# Shaping a minibinder against Endonuclease III

Endonuclease III is a bacterial DNA repair enzyme that removes oxidatively damaged pyrimidines. The site considered here is a stretch of helices and connecting loops, where nonpolar side chains mix with charged ones.

Target sequence: MAMITAYGKKFDFNAVMAALLKAMPGYDVPIVTLIAVQEKDPFKILMSAILSTRTKDETTAAGSQRLFAKAPNAESLNSLPLKQIEKLIYPIGFYRNKAIAVKSAAKRILEQHGGKVPETLEELLAFDGVGRKVANLVLGEAFATPAICVDIHVHRISNRMGIIKTTDPHKTELDLEKILPRKHWIRYNTCLVAHGQHTCKPISPFCSQCVIKDHCKRVGVERSR

The starting design, a helical minibinder of 93 residues: SRAERRVRRILRRIFRAIDRGRFTKRAFRRDLRELARIMARDPGAARVFHRLYRAKLARMRARGRDTSLLDQFGRALGKATLAHEAEELEREQ

In silico complex, binder last:
């Protein structure tokens, strides 16, 4: 199956994804551990995603753990006083606003969605603190719904490979939806995050060691290792 | 279900080895591959795995136990999961 990039070239996504999946077991990066043991509760995935914005992964994980120990479901979270939520998630970045957002989300789940996290992009986007990145993450992680979560790794590496030509993540999401085979949508973020942490780093990527170098146009790569 | 019972049996062996300080990726390579395969094909079995893994982690933490071997198991299963997915994708070619 021929997939034509923004640069008019054929690109073999199956070969690239297979190579990345095969290489990732040898990477010593955090996301490899999480693949098998990450909790799949839609409520916890949604709340963690809201809490994670502009916050380090370890800080988010610790705050989420404290919150879910006290409030493991929408009913219990909605019942917690706002100040208690703030204390549980501190020092997550923007914790006061995020406390409001997670309590509001719990209330919306109960009042408008029958106690269950909704499963569509449109319904998820209606939540305070939920933009396209968070909604797509929830769709893929919680519901196995094909969705492309575009973060800085996905944006950087997709442009470097030369499959798209974009300057902002929203355009990247839209353009990837046109060219990336749907069967790869969920795992694409996982693979590129791991690759970006291990090999295709923001500055001076390790192109000499890159398992997909024969597929990569190296757009915008001035120096490499 | 049959898949769920299989996950429980494998986890009993692995958790027992962890409790005895004897877990290694090499010793349980076949079980890791089977867990990865089952969890990829059966969402109910995957939910059973996640529940039991979290319960084990919580019990070890509550008792002040070292979790390093349980962490090693989690990493090894993640690697087996990725290997299984790569094999499935290659088979489709």
């Amino acid at each position: 199956m021929a997939m034509i990039t923004a640069y008019g070239k054929k690109f073999d996504f199956n070969a690239v994804m297979a190579a990345l999946l095969k290489a990732m077991p040898g990477y010593d990066v955090p996301i490899v551990t999480l693949i098998a043991v990450q909790e799949k509760d839609p409520f916890k995935i949604l709340m963690s995603a809201i809490l994670s914005t502009r916050t380090k992964d370890e800080t988010t994980a610790a705050g989420s753990q404290r919150l879910f120990a006290k409030a493991p479901n929408a009913e219990s979270l909605n019942s917690l006083p706002l100040k208690q939520i703030e204390k549980l998630i501190y020092p997550i970045g923007f914790y006061r606003n995020k406390a409001i957002a997670v309590k509001s989300a719990a209330k919306r789940i109960l009042e408008q969605h029958g106690g269950k996290v909704p499963e569509t992009l449109e319904e998820l986007l209606a939540f305070d603190g939920v933009g396209r990145k968070v909604a797509n993450l929830v769709l893929g992680e919680a519901f196995a719904t094909p969705a492309i979560c575009v973060d800085i790794h996905v944006h950087r590496i997709s442009n470097r490979m030369g499959i798209i030509k974009t300057t902002d993540p929203h355009k990247t999401e839209l353009d990837l939806e046109k060219i990336l085979p749907r069967k790869h949508w969920i795992r694409y973020n996982t693979c590129l995050v791991a690759h970006g942490q291990h090999t295709c780093k923001p500055i001076s990527p390790f192109c000499s060691q890159c398992v997909i170098k024969d597929h990569c146009k190296r757009v915008g790569v001035e120096r490499s290792r | 279900s049959r898949a769920e019972r299989r996950v429980r049996r494998i986890l009993r062996r692995i958790f027992r080895a962890i409790d005895r300080g004897r877990f290694t990726k090499r010793a349980f390579r076949r079980d890791l591959r089977e867990l990865a395969r089952i969890m990829a094909r059966d969402p109910g079995a995957a939910r059973v795995f996640h529940r039991l893994y979290r319960a084990k982690l919580a019990r070890m933490r509550a008792r002040g136990r070292d979790t390093s071997l349980l962490d090693q198991f989690g990493r090894a299963l993640g690697k087996a999961t990725l290997a299984h997915e790569a094999e499935e994708l290659e088979r489709e070619q």

At the outset, the binder's third helix sits against target Val37 and Glu39. Its fourth helix runs past target Ala36, Pro25 and Leu21, and forms salt bridges with target Lys22, Lys183 and Arg187.

Each round makes one or two substitutions in the binder and compares the result with the reference, the best design so far. All structures and outcomes described here are computed, and none comes from an experiment.

## The helical face and its edges

Round 1 combines Tyr53Phe and Ala86Arg. Binder Tyr53, on helix 3, rests against target Val37, while Ala86, on helix 4, touches target Leu21 and Lys22. The design ranks far lower than the start, and no reliable bound arrangement emerges. Arginine may be too bulky for the alanine's place, but the loss of the tyrosine hydroxyl could also matter.

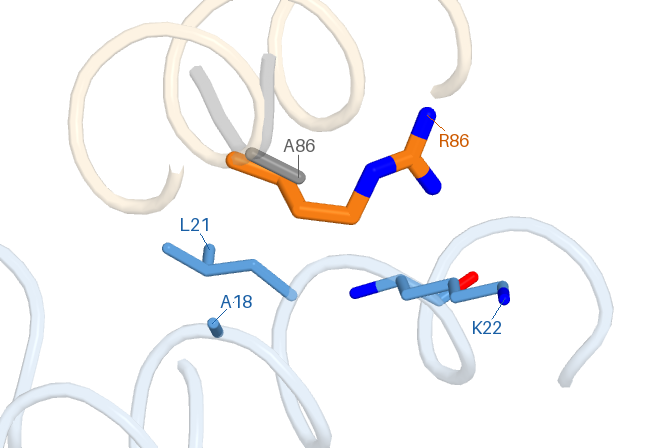
Ala86Arg near target Ala18, Leu21 and Lys22, with the old side chain in gray, the new one in orange and target residues in blue. Only one of the repeated predictions is pictured each time, with dashes for its possible hydrogen bonds; the discussion ignores those that don't recur across predictions.

Round 2 tries Met39Phe on helix 2, where the methionine only grazes target Ala36. The modelled interface deteriorates. Phenylalanine reaches target Ile31 and the binder shifts: its Phe49 trades target Val37 for Ile31 and Ile35, its Tyr53 leaves target Val37, and its Leu77 leaves target Ala36. Binder Arg47 also ends up near the like charge of target Lys40. The ring seems to gain its contact at the expense of the overall fit.

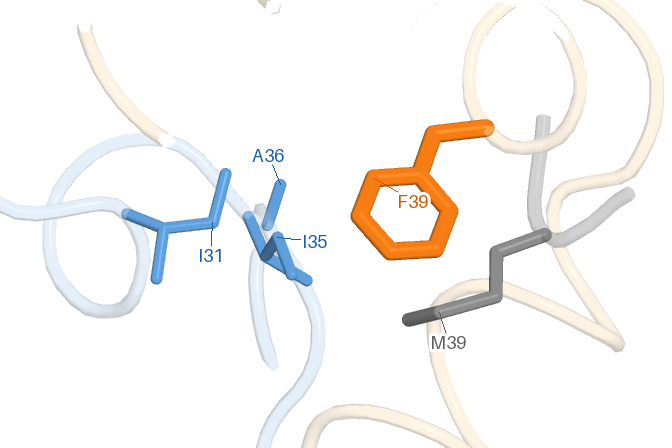
Met39Phe with target Ile31, Ile35 and Ala36.

## Along helix 4 and the target's Pro25 region

In round 3, Arg75Lys changes a helix 4 residue that lies against target Thr33. The variant is predicted to bind more tightly and becomes the reference. Lysine keeps that contact and adds a salt bridge to target Asp28, while binder Arg54 gains a hydrogen bond to the backbone of target Val37. In this setting, the shorter side chain may place its positive charge more conveniently for the aspartate.

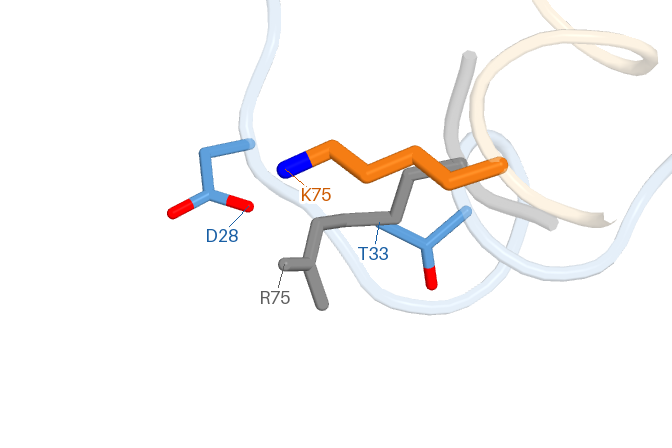
Arg75Lys beside target Asp28 and Thr33.

Round 4 pairs Tyr53Asn with Lys79Ser. The tyrosine contacts target Val37, and the lysine, on helix 4, leans on target Pro25 and hydrogen-bonds to its backbone. The result is far inferior by the score, and the binder cannot be placed with confidence. Both replacements are shorter and may leave their partners out of reach, though their separate effects are unknown.

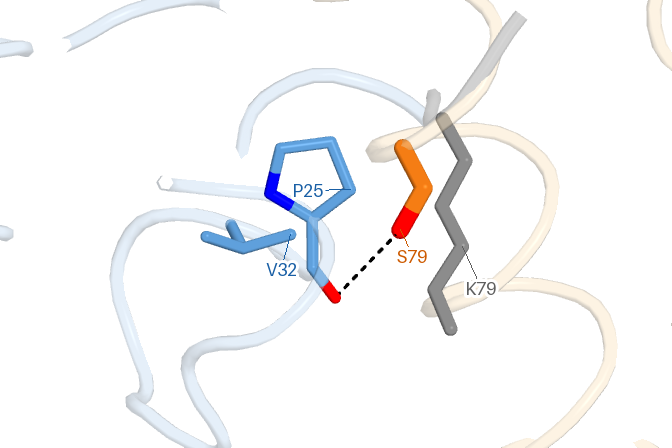
Lys79Ser with target Pro25 and Val32.

Round 5 makes Glu90Ser and Gln93Phe near the binder's C terminus. Glu90 forms a salt bridge with target Lys22, and Gln93, just beyond helix 4, touches target Asn14. The design ranks much lower, with no dependable docking position. Losing a charge pair could be responsible, as could setting an aromatic ring against a polar neighbor.

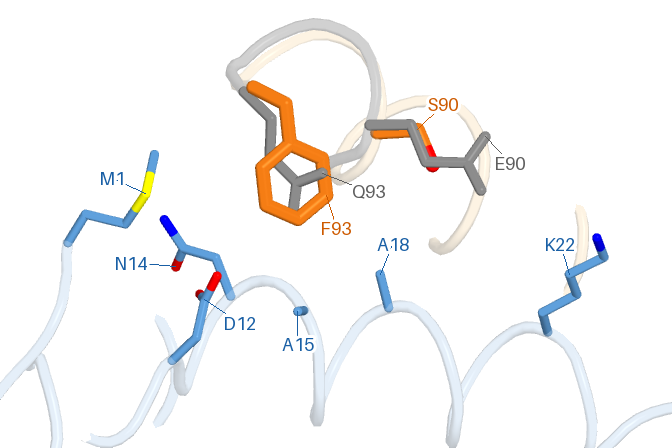
Glu90Ser and Gln93Phe, with target residues including Asn14, Ala18 and Lys22.

Round 6 applies Lys75Arg and Lys79Glu. In the reference, binder Lys75 contacts target Asp28 and Thr33, and binder Lys79 engages target Pro25. The modelled interface improves, and both substitutions are carried forward.

The restored Arg75 now hydrogen-bonds to the backbone of target Pro25 and Tyr27 and lies against target Val32. Glu79 still touches target Pro25 but makes no hydrogen bond to it, and binder Thr81 regains its initial contact with target Ile35. Since this design differs from the start only by Lys79Glu, the glutamate appears to change what arginine can do. Removing a positive neighbor one helical turn away may free Arg75 to take over the backbone site that Lys79 occupied.

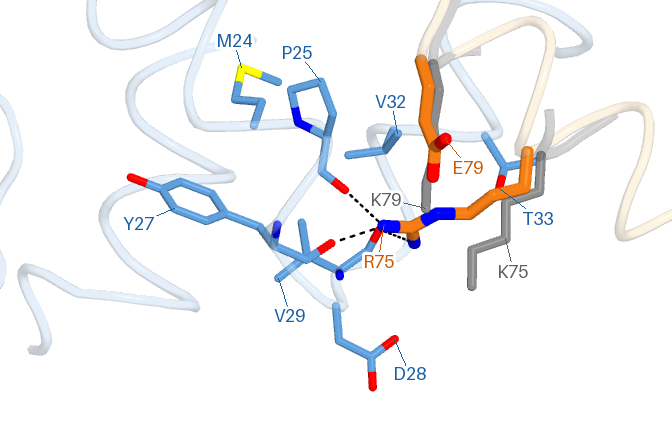
Lys75Arg and Lys79Glu, with target residues including Pro25, Tyr27, Asp28 and Val32.

## The charged side chains of helix 4

Round 7 reverses a charge with Glu90Arg, at the residue paired with target Lys22. Binding is predicted to be weaker. Arginine finds no lasting partner on the target, and a new salt bridge between binder Arg75 and target Asp28 does not make up the difference. A position facing lysine probably prefers an acid, which also fits round 5.

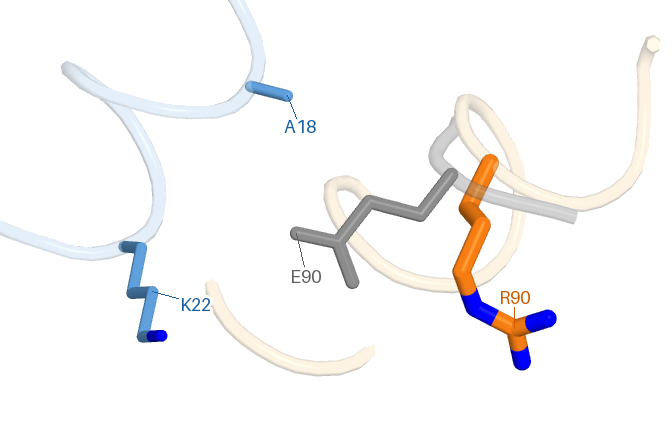
Glu90Arg near target Ala18 and Lys22.

In round 8, Glu92Arg replaces the glutamate that pairs with target Lys183. This design is inferior by the score. The new arginine makes no stable target contact, although binder Arg75 again picks up target Asp28. The likely cost is the lost attraction between the binder's acidic end and a basic part of the target.

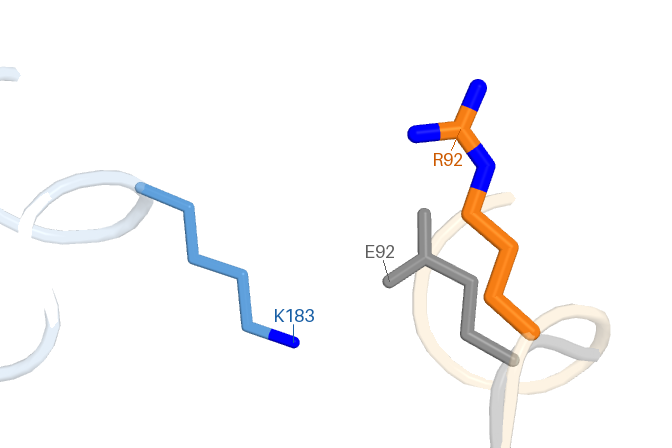
Glu92Arg with target Lys183.

Round 9 tests Arg75Leu, where the arginine bonds to the backbone of target Pro25 and Tyr27 and touches target Val32. The variant ranks lower. Leucine preserves the Val32 contact, but its side chain cannot donate hydrogen bonds, and binder His50 also loses touch with target Val37. Arginine and lysine each find polar partners here in their better settings, suggesting that nonpolar contact is only part of this position's job.

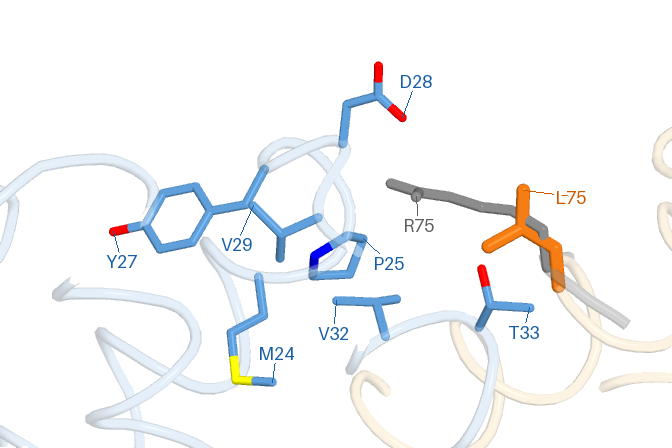
Arg75Leu, with target residues including Pro25, Tyr27 and Val32.

## Across the target's nonpolar surface

Round 10 introduces Met39Leu at the helix 2 position that brushes target Ala36. The ranking is essentially unchanged, and the reference keeps methionine. Leucine has no persistent contact with the target, so the methionine's light touch probably contributes little. Read alongside round 2, this suggests a position that accepts a similarly sized aliphatic side chain more readily than a ring.

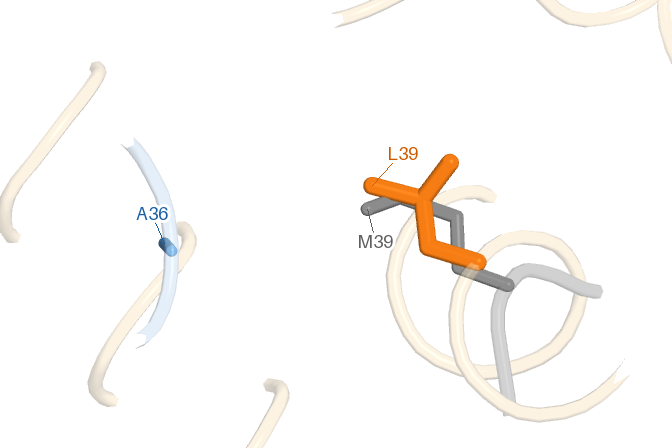
Met39Leu near target Ala36.

Round 11 makes Gly78Val on helix 4, where glycine lies just within reach of target Val32 and Ala36. The modelled interface deteriorates sharply. Valine contacts target Ile35 and Ala36, and binder Ala86 gains target Ala18. However, binder Phe49 and His50 both lose target Val37, and binder Leu77 loses target Ala36. Glycine probably allows a close approach that a branched side chain obstructs, so more contact at one position can mean less around it.

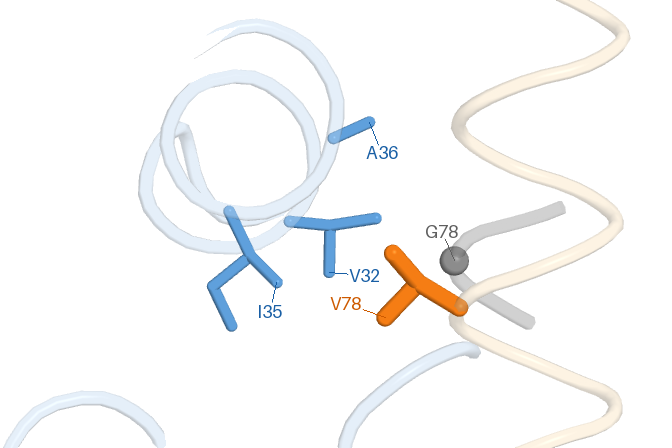
Gly78Val with target Val32, Ile35 and Ala36.

In round 12, Glu79Phe replaces the acid resting on target Pro25. The design is predicted to bind much more weakly. Phenylalanine keeps that contact and adds target Val32, so the contacts alone do not explain the drop. One possibility is that the negative charge helps position binder Arg75, as round 6 suggests.

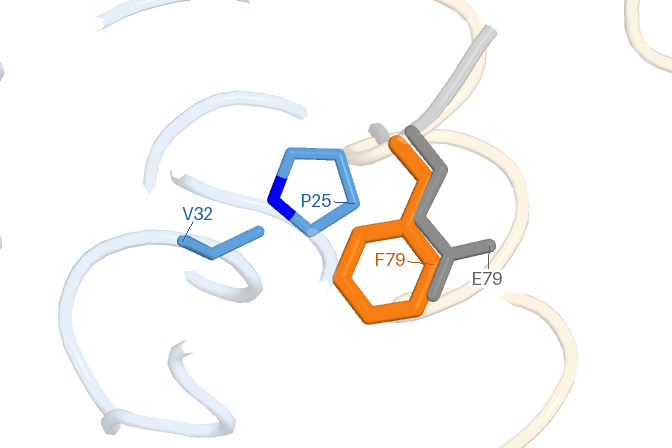
Glu79Phe beside target Pro25 and Val32.

Round 13 tries Leu89Lys farther along helix 4, where leucine sits among target Asn14, Met17, Ala18 and His184. The variant falls far lower in the ranking and has no convincing bound structure. Leucine probably fills a partly sheltered hollow, in which a lysine would have to shed water without a compensating negative charge.

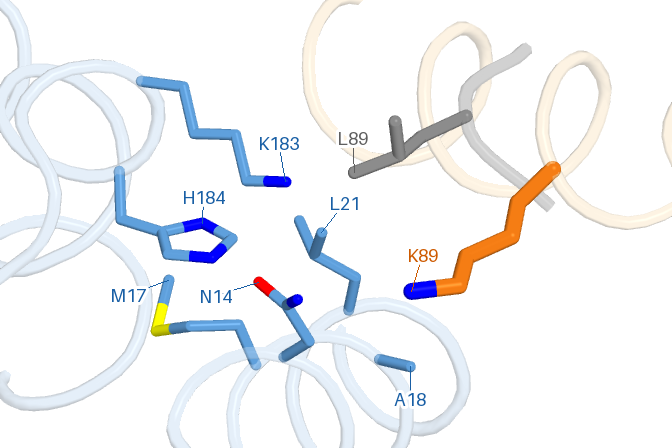
Leu89Lys, with target residues including Asn14, Met17, Ala18 and His184.

## Helix 3 and the surface around target Val37

Round 14 makes His50Arg on helix 3, where histidine touches target Val37. The result is superior by the score and becomes the reference. Arginine now lies against target Lys40. Both are positively charged, so attraction between them cannot be the reason. The long side chain may offer a useful surface for the lysine's hydrocarbon portion, though the contacts give only a partial explanation.

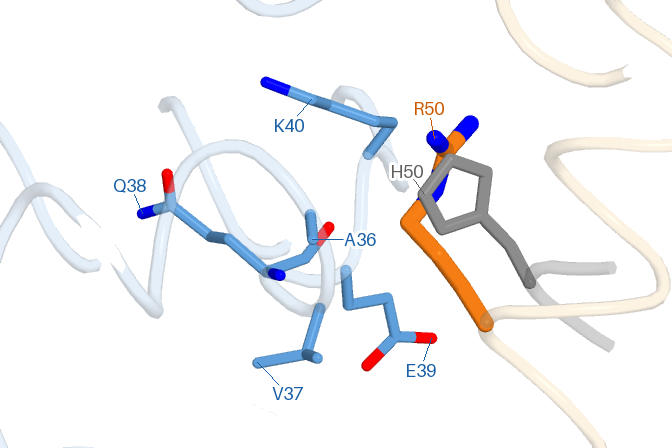
His50Arg with target Ala36 through Lys40.

Round 15 combines Arg50Lys with Gly74Ala. The arginine contacts target Lys40, and the glycine, on helix 4, skims target Thr33, Ala36 and Val37. Predicted binding is much weaker. Lys50 hydrogen-bonds to the backbone of target Gln38 but brings its charge close to target Lys40, while Ala74 keeps the same faint contacts. Lysine's concentrated charge may be harder to accommodate than arginine's more dispersed one, or the added methyl group may crowd the interface.

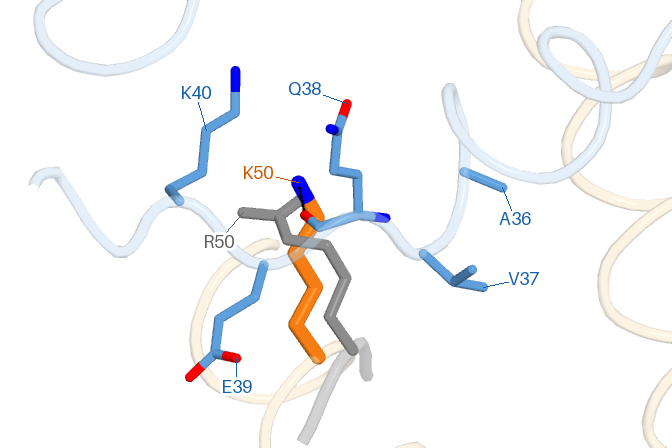
Arg50Lys, with target residues including Gln38 and Lys40.

Round 16 pairs Arg50Lys with Ala80Val, changing the arginine beside target Lys40 and a helix 4 alanine with no regular target contact. The modelled interface deteriorates greatly. Lys50 touches target Val37 and bonds to the backbone of target Gln38, but again sits near target Lys40. Val80 remains unengaged. The recurrence makes charge repulsion a plausible cause, although lysine is never tested alone.

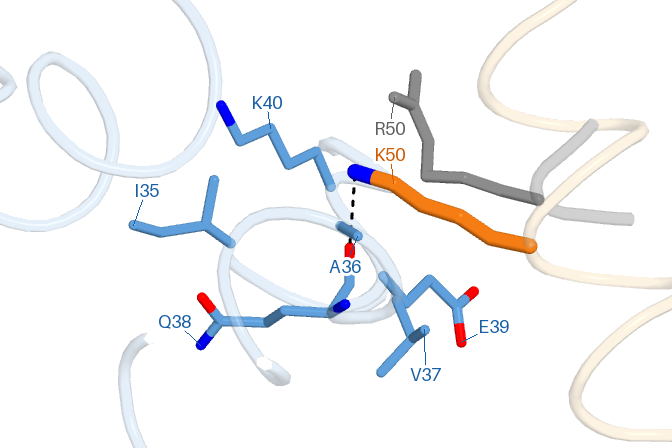
Arg50Lys with target Ile35 through Lys40.

Round 17 brings together Arg61Leu and Gly74Ser. The arginine, on helix 3, just reaches target Gln65, and the glycine lightly touches target Thr33, Ala36 and Val37. The design ranks far lower. Leucine has no consistent target contact, and serine only grazes target Val32, Thr33 and Val37. These small changes do not account for so large a loss. Together with round 15, they hint that position 74 has little room for a side chain, but neither round isolates it.

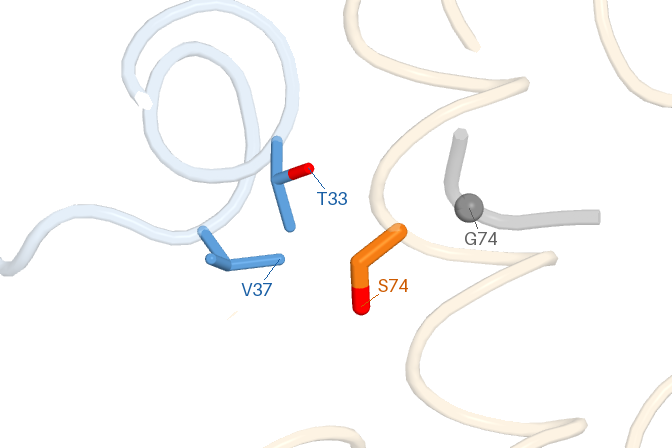
Gly74Ser near target Thr33 and Val37.

## What this target wants from a binder

The best design overall is the reference from round 14, which ranks far higher than the start and has a confidently predicted interface. It carries His50Arg and Lys79Glu, with position 75 back at its original arginine.

Its sequence: SRAERRVRRILRRIFRAIDRGRFTKRAFRRDLRELARIMARDPGAARVFRRLYRAKLARMRARGRDTSLLDQFGRALGEATLAHEAEELEREQ

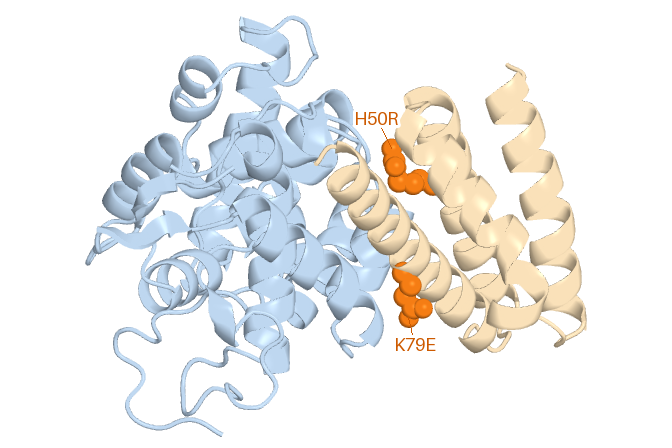
The whole final complex, with the target in pale blue, the binder in pale orange and the side chains that differ from the start as orange spheres.

The predictions favor a closely fitted nonpolar center. Binder Phe49 and Tyr53 cover target Val37, binder Leu77 and Thr81 meet target Ala36 and Ile35, and binder Leu82 nestles among target Met24, Pro25, Val32 and Ile35. Of these, only Tyr53 is substituted, and never alone, so their roles are read mainly from the structure. The evidence is more direct for keeping glycine at binder position 78 and a hydrophobic residue at 89, facing target Met17, Ala18 and His184. Small residues at binder positions 74 and 86 also look prudent.

Around that center, the predictions favor well-placed charges. Binder Arg75 hydrogen-bonds to the backbone of target Pro25, Tyr27 and Val29 in the final model, and does best with glutamate at 79. Arginine is the preferred residue among those tried at binder position 50. Binder Arg54 pairs with target Glu39, while binder Glu85, Glu90 and Glu92 pair with target Arg187, Lys22 and Lys183, respectively.

The computed results argue against aromatic rings at binder positions 39 and 79, a purely nonpolar side chain at 75, added bulk at 78, positive charge at 89, 90 or 92, and probably lysine at 50. They favor substitutions that refine the polar edges while leaving helices 3 and 4 seated closely on the target.